Scientist: A proline sits on a helix in the middle of this site on putative peroxiredoxin-B from Candida boidinii, our target. The binder is a 65-residue minibinder.

Target sequence: APIKRGDRFPTTDDVYYIPPEGGEPGAFELSKFVKTKKFVVVSVPGAFTPPCTEQHLPGYIKNLPRILSKGVDFVLVITQNDPFVLKGWKKELGAADAKKLIFVSDPNLKLTKKLGSTIDLSSIGLGTRSGRLALIVNRSGIVEYAAIENGGEVDVSTAQKIIAKL

Starting binder: DLRDFPPNVERAVDFLERVVERVERAFGREFRKDKIFDYLEEAAERARSAEEAEELLYRKLRSLQ

The predicted pose of the binder on its target:
Amino acid sequence: APIKRGDRFPTTDDVYYIPPEGGEPGAFELSKFVKTKKFVVVSVPGAFTPPCTEQHLPGYIKNLPRILSKGVDFVLVITQNDPFVLKGWKKELGAADAKKLIFVSDPNLKLTKKLGSTIDLSSIGLGTRSGRLALIVNRSGIVEYAAIENGGEVDVSTAQKIIAKL
Amino acid sequence: DLRDFPPNVERAVDFLERVVERVERAFGREFRKDKIFDYLEEAAERARSAEEAEELLYRKLRSLQ
Repeated sequence: APIKRGDRFPTTDDVYYIPPEGGEPGAFELSKFVKTKKFVVVSVPGAFTPPCTEQHLPGYIKNLPRILSKGVDFVLVITQNDPFVLKGWKKELGAADAKKLIFVSDPNLKLTKKLGSTIDLSSIGLGTRSGRLALIVNRSGIVEYAAIENGGEVDVSTAQKIIAKL
Repeated sequence: DLRDFPPNVERAVDFLERVVERVERAFGREFRKDKIFDYLEEAAERARSAEEAEELLYRKLRSLQ
């Protein structure tokens, strides 16, 4: 079942990123932040795809200062693509130097499966991916708000909708 | 290349953090960051510079004492 308000946010250390200083991909220690940090999760089907690139992520980038001002420690962008693709995508989005917007690869979909948000996009050549959603996770590790998209649209999981719940 | 879209978000984040720090030092107490952001946005609509916007912010905060 999809993650919902009131659920404990699942953790796994099977997610990866390239740190701001660069170099090789390494594990993102998500378990270190769950229950200690307040964060927003944005899960998307794929880097460089038009809906994610043109409609969904620009709002989070534009509104990052507002989101952080509401007591959020960081925003976590999660998708299946590998960390090298994500680093390139973050640069393409104009956010390469944004330290509090962290792009994290879920290459085995382990986190996505725990969130109950896998989506099969094989019909358009993308394979199994992370569905589109946004979450607010509090410092006790509890999901305070969950916005799950029911289709391909960018509708309920926008930065503005999340800010309204912060 | 700074010609990229969207605007440089990290500079905006750094600016807000520094404004909050200066405000809290000047007034000797903590403020809600989102309220400082609200007042700063209002000031920025009327100001011609970041310096003027911050001056307007200080005036607003003093008026709420």

How do they meet?

Colleague: The structures and outcomes here are all computed predictions, unverified by measurement. On the binder's first helix, Val9 and Val13 cover that proline, Pro65, and its hydrophobic neighbours, while Glu10 reaches a target loop. The second helix faces the target's Arg66, Ser69 and Lys70.

Scientist: Take Arg3Val+Glu10Gln. Binder loop residue Arg3 has no lasting contact. Glu10 lies against target Asp97, Ala98 and Lys99, with a salt bridge to Lys99 and a hydrogen bond to its backbone. Can this mutant out-bind the starting design?

Colleague: Yes, it's predicted to, and it becomes the incumbent, the design we build on. Gln10 keeps the packing and hydrogen bond, so the salt bridge seems dispensable. Val3 makes no steady contact. Binder Asn8 gains a hydrogen bond to target Asp97, while binder Phe37 leaves target Ser69. Neither edit can take sole credit.

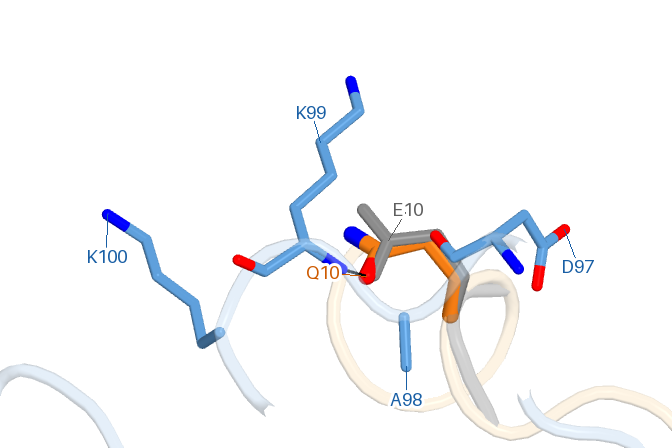
Glu10Gln beside target Asp97, Ala98 and Lys99, with the old side chain gray, the new one orange and target residues blue. These views use one predicted model apiece and draw its polar contacts as dashes; only those that persist from model to model count as bonds in the text.

Scientist: Lys35, on the binder's second helix, doesn't engage the target. Is binding worse after Lys35Ile?

Colleague: No, it's predicted to be about the same, so the incumbent stays. Ile35 doesn't engage it either, though binder Phe37 regains target Ser69.

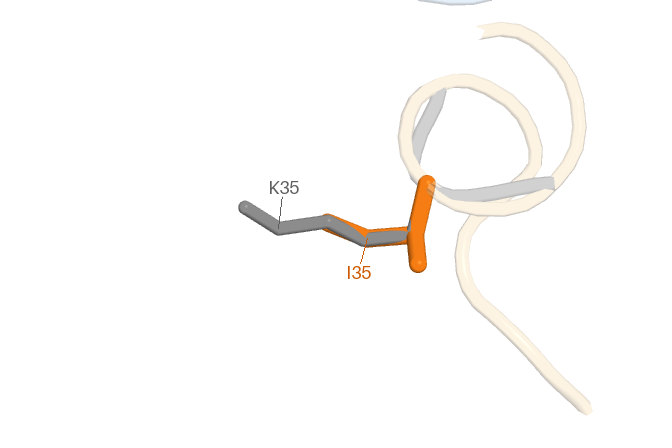
Lys35Ile, with no target residue close enough to draw.

Scientist: Asp14, on the first helix, also lacks a steady partner. Does Asp14Glu make this a better binder?

Colleague: No, it's no different in the predictions, and isn't kept. The longer acid still finds no lasting contact.

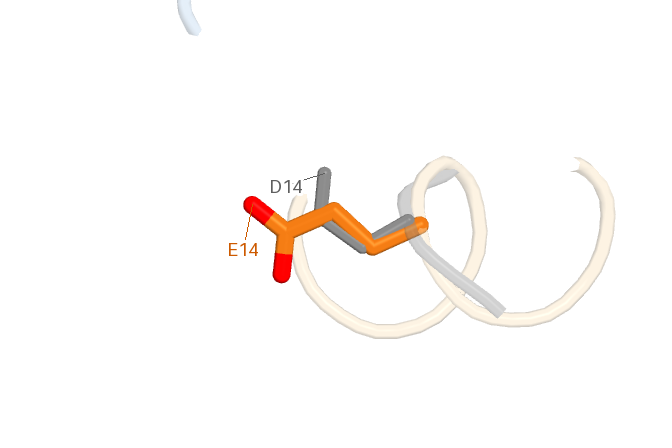
Asp14Glu, with no target residue in drawing range.

Scientist: Binder loop residue Leu2 has no stable contact, while second-helix Asp38 forms a salt bridge with target Arg66. What's the verdict on Leu2Pro+Asp38Gln?

Colleague: Unfavourable, with far weaker predicted binding. The mutant can't be placed reliably on the target. Neutral glutamine would forfeit the salt bridge, but proline might also distort the loop.

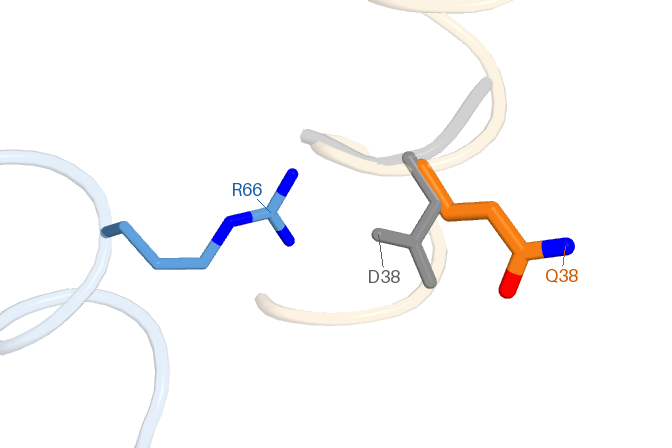
Asp38Gln near target Arg66, with the mutant laid onto the incumbent's pose.

Scientist: Neither Asp1, at the binder's tip, nor Asp14 holds on to the target. Does Asp1Ser+Asp14Glu reduce affinity?

Colleague: No, predicted affinity increases, and both edits carry forward. Glu14 just grazes target Lys99, and Ser1 has no steady partner. Since Asp14Glu alone tied, the gain probably involves Ser1 or the combination, though the contacts don't show how.

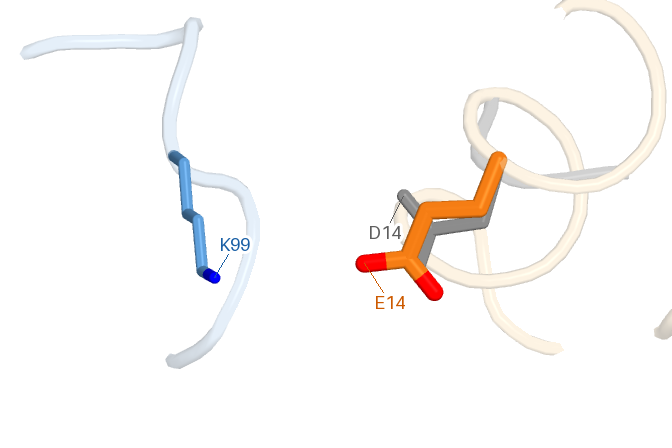
Asp14Glu beside target Lys99.

Scientist: On the binder's first helix, Glu14 grazes target Lys99 and Leu16 brushes target Pro65. Evaluate the effect of Glu14Lys+Leu16Asn on affinity.

Colleague: Predicted affinity decreases sharply, and no dependable bound arrangement emerges. Lysine may repel Lys99, and polar asparagine, a poor helix former, may unsettle the packing that leucine provides.

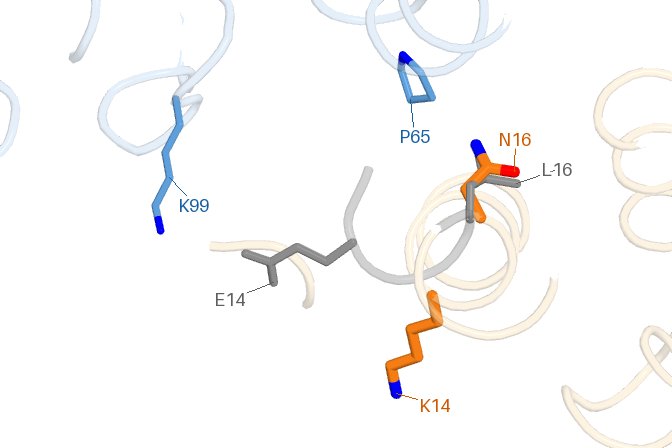
Glu14Lys+Leu16Asn near target Lys99 and Pro65, superimposed on the incumbent's pose.

Scientist: Pro6 sits in the binder's opening loop without a regular target contact. Can the Pro6Phe mutant out-bind the incumbent?

Colleague: Yes, it can in the predictions, and it takes over. Phe6 has no steady contact itself, but binder Val3 now meets target Pro65 and binder Phe37 regains target Ser69. Binder Asp34 stops packing against Ser69, and binder Glu41 loses its salt bridge to target Arg66. The benefit may be indirect, through a resettled loop.

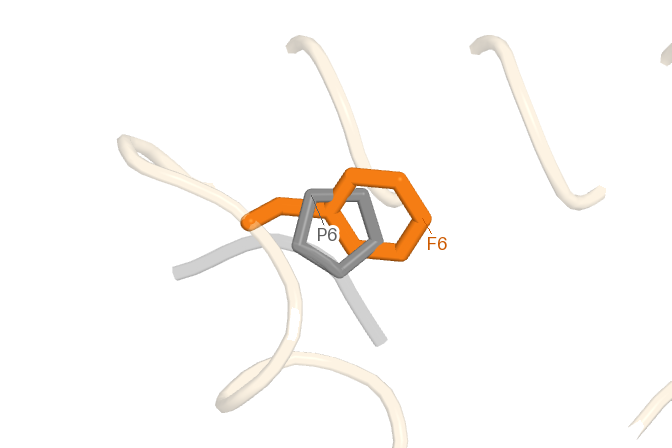
Pro6Phe, with no target residue near enough to show.

Scientist: Binder Ser1 now skims target Lys62, and second-helix Lys33 rests on target Ser69. Is binding worse after Ser1Phe+Lys33Arg?

Colleague: Yes, it's predicted to be worse. Arg33 still rests on Ser69, while Phe1 has no lasting contact. These small changes don't clearly explain the loss.

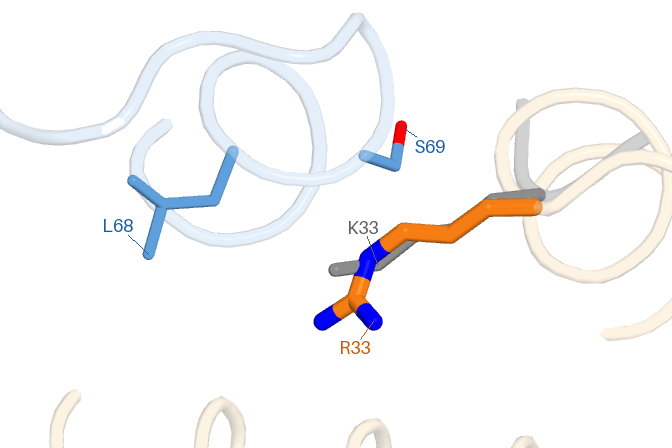
Lys33Arg beside target Leu68 and Ser69.

Scientist: Binder Val13 nestles among target Leu64, Pro65 and Leu68. Does Val13Leu make this a better binder?

Colleague: No, a far worse one by prediction. Leu13 touches the same residues, but binder Leu16 loses its packing against Pro65. The patch probably fits valine closely, so a longer side chain may prop the helix away despite being hydrophobic too.

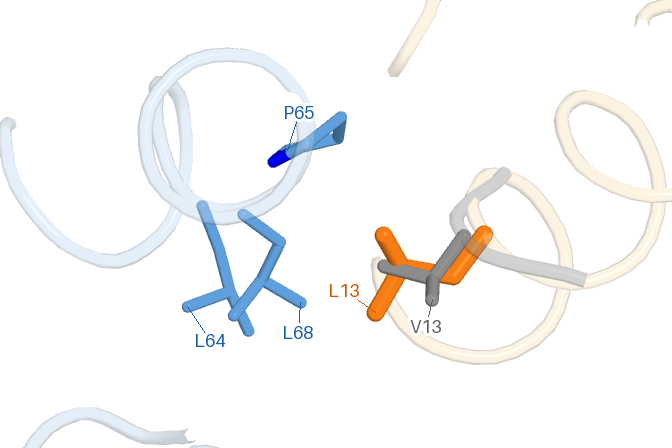
Val13Leu among target Leu64, Pro65 and Leu68.

Scientist: On the binder's second helix, Lys33 meets target Ser69, and Phe37 spans target Pro65, Arg66 and Ser69. What's the verdict on Lys33Val+Phe37Asp?

Colleague: Unfavourable, with much weaker modelled binding and no trustworthy placement. A small charged aspartate probably can't replace a ring lying over proline and arginine. Valine also suits helices less well, so either edit could contribute.

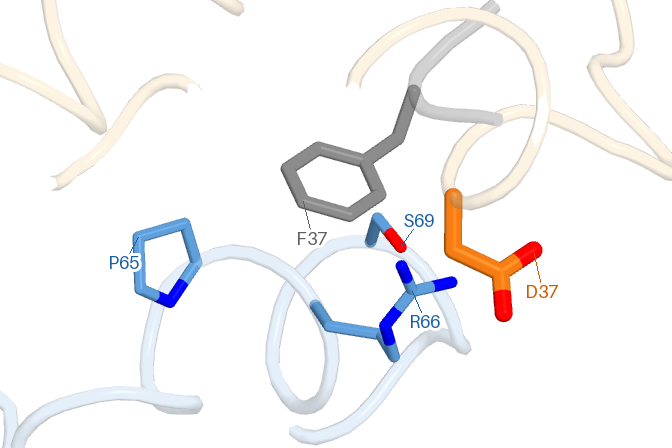
Phe37Asp near target Pro65, Arg66 and Ser69, overlaid on the incumbent's pose.

Scientist: Binder Gln10 lies against target Asp97 and Lys99 and hydrogen-bonds to the latter's backbone. Does Gln10Trp reduce affinity?

Colleague: Yes, computed affinity decreases. Trp10 spreads over target Asp97, Ala98, Lys99 and Lys100, but the hydrogen bond is gone. Broader packing apparently doesn't repay that loss.

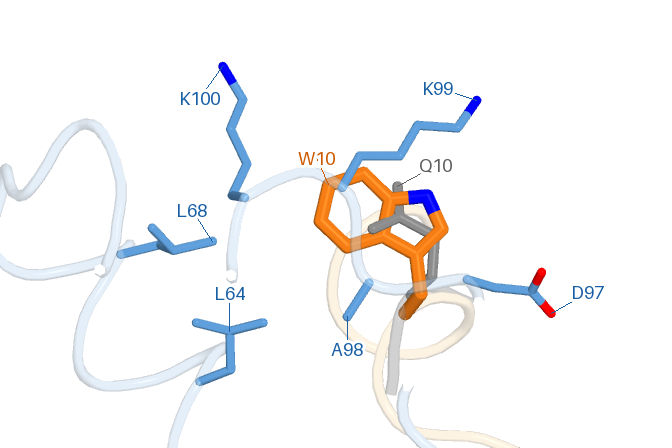
Gln10Trp with target Leu64, Leu68 and the loop from Asp97 to Lys100.

Scientist: Starting from that same glutamine and its backbone bond, evaluate the effect of Gln10His.

Colleague: Predicted affinity decreases greatly. His10 touches only target Asp97, and binder Val9 loses target Leu64. Both rings miss the bond that glutamate and glutamine make, and histidine also lacks tryptophan's broad packing, which may explain its steeper fall.

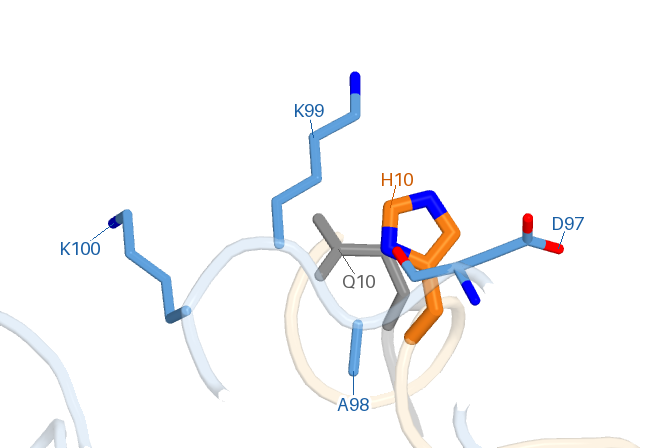
Gln10His beside target Asp97, Ala98, Lys99 and Lys100.

Scientist: Consider Leu16Phe+Glu30Pro+Phe31Tyr+Phe37Tyr. Binder Leu16 touches target Pro65, and Phe37 covers target Pro65, Arg66 and Ser69. Glu30 and Phe31, in a binder loop, have no steady target partners. Can this mutant out-bind the incumbent?

Colleague: Yes, it's predicted to, and all four edits are kept. Phe16 meets Ser69 instead of Pro65, Tyr37 preserves the old ring's contacts, and the loop pair stays uninvolved. The rings may fit the target helix better, or proline may stiffen the loop, but the effects can't be separated.

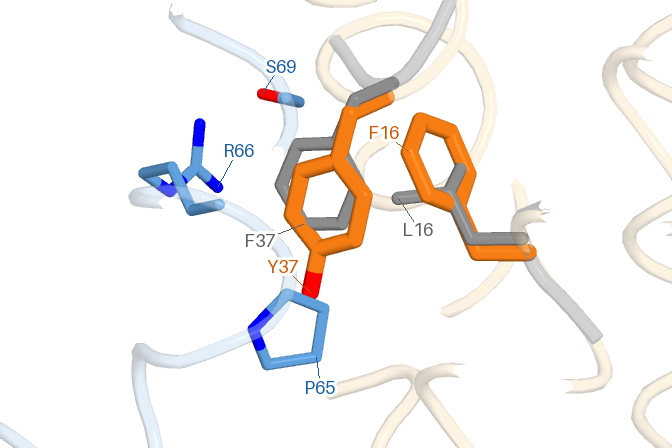
Leu16Phe+Phe37Tyr beside target Pro65, Arg66 and Ser69.

Scientist: Ala26 and Arg59, on the binder's first and third helices, make no persistent target contact. Is binding worse after Ala26Thr+Arg59Glu?

Colleague: No, it's expected to be about the same, and the incumbent stands. Both replacements stay out of the interface, which is probably why.

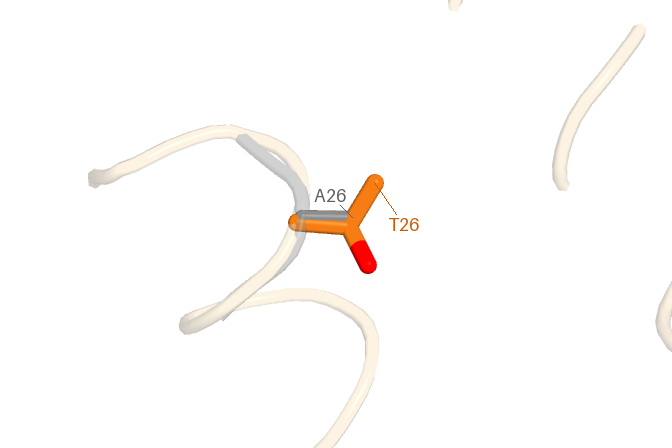
Ala26Thr, with no target residue within drawing distance.

Scientist: Binder Tyr37 lies over target Pro65, Arg66 and Ser69, and Glu41, a helical turn along, only brushes Arg66. Does Tyr37Trp+Glu41Arg make this a better binder?

Colleague: No, a much worse one in the predictions. Trp37 keeps those contacts, but Arg41 puts positive charge beside Arg66, and binder Asp38 loses its salt bridge there. Repulsion is a likely cause, though tryptophan's bulk could contribute.

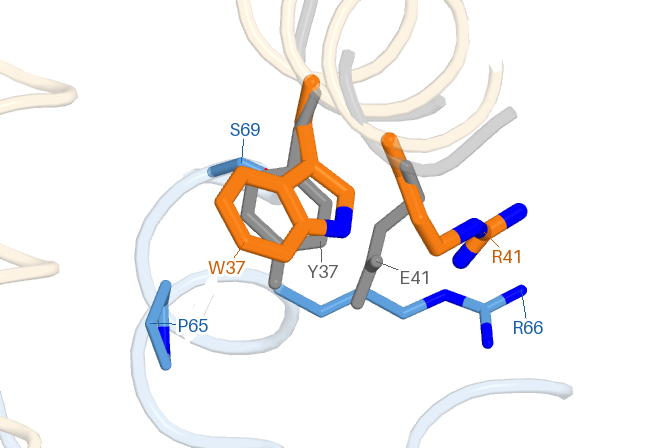
Tyr37Trp+Glu41Arg beside target Pro65, Arg66 and Ser69.

Scientist: First-helix Val23 and the binder's own Leu64, on its third helix, have no regular target contact. What's the verdict on Val23Ala+Leu64Glu?

Colleague: Neutral. Predicted binding is essentially unchanged, so neither is adopted. Both new side chains remain outside the interface.

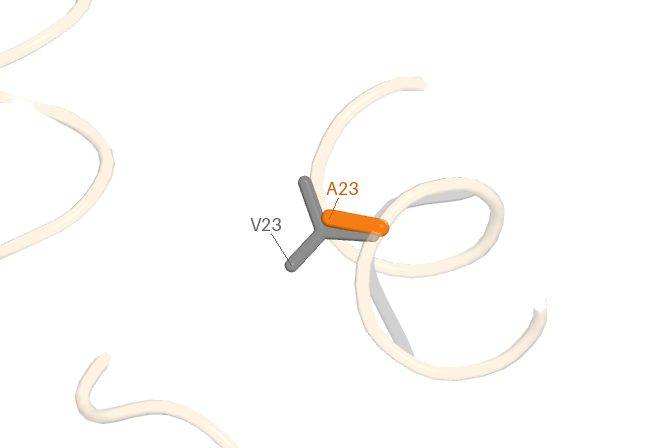
Val23Ala, with no target residue close enough to appear.

Scientist: Which design is best overall?

Colleague: The one carrying Asp1Ser+Arg3Val+Pro6Phe+Glu10Gln+Asp14Glu+Leu16Phe+Glu30Pro+Phe31Tyr+Phe37Tyr. It's predicted to bind far better than the start, with a confidently modelled interface.

Final binder: SLVDFFPNVQRAVEFFERVVERVERAFGRPYRKDKIYDYLEEAAERARSAEEAEELLYRKLRSLQ

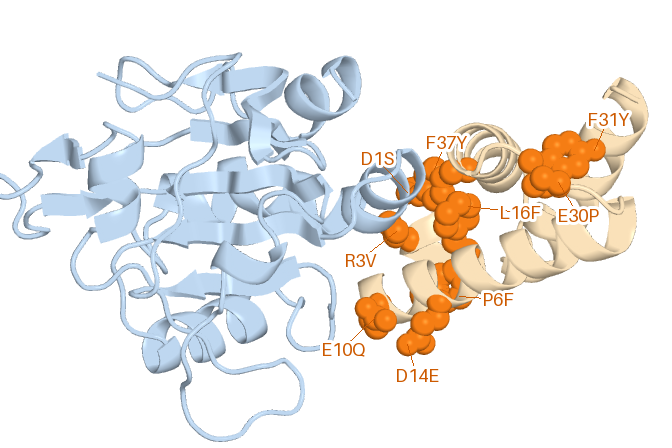
The final complex, with the target pale blue, the binder pale orange and side chains that differ from the start as orange spheres.

Scientist: So what does this target want from a binder?

Colleague: The predictions favour compact hydrophobic side chains around its Pro65. Binder Val9 also covers target Ile61 and Leu64, Val13 covers target Leu64 and Leu68, and Val3 reaches target Lys62. At the target's loop, they favour glutamine at binder position 10, bonded to the Lys99 backbone, with binder Asn8 bonded to Asp97.

Along the target helix, the favoured design has aromatic rings at binder positions 16 and 37, with Lys33 against target Ser69. Acids meet the target's positive charges: binder Asp38 pairs with Arg66, and binder Asp34 pairs with Lys70 while its backbone bonds to that of Ser69.

The predictions argue against leucine at binder position 13 and tryptophan or histidine at 10. Less certainly, because the edits come in pairs, they discourage positive charge at 14 or 41, small polar residues at 16 or 37, and removing the charge at 38.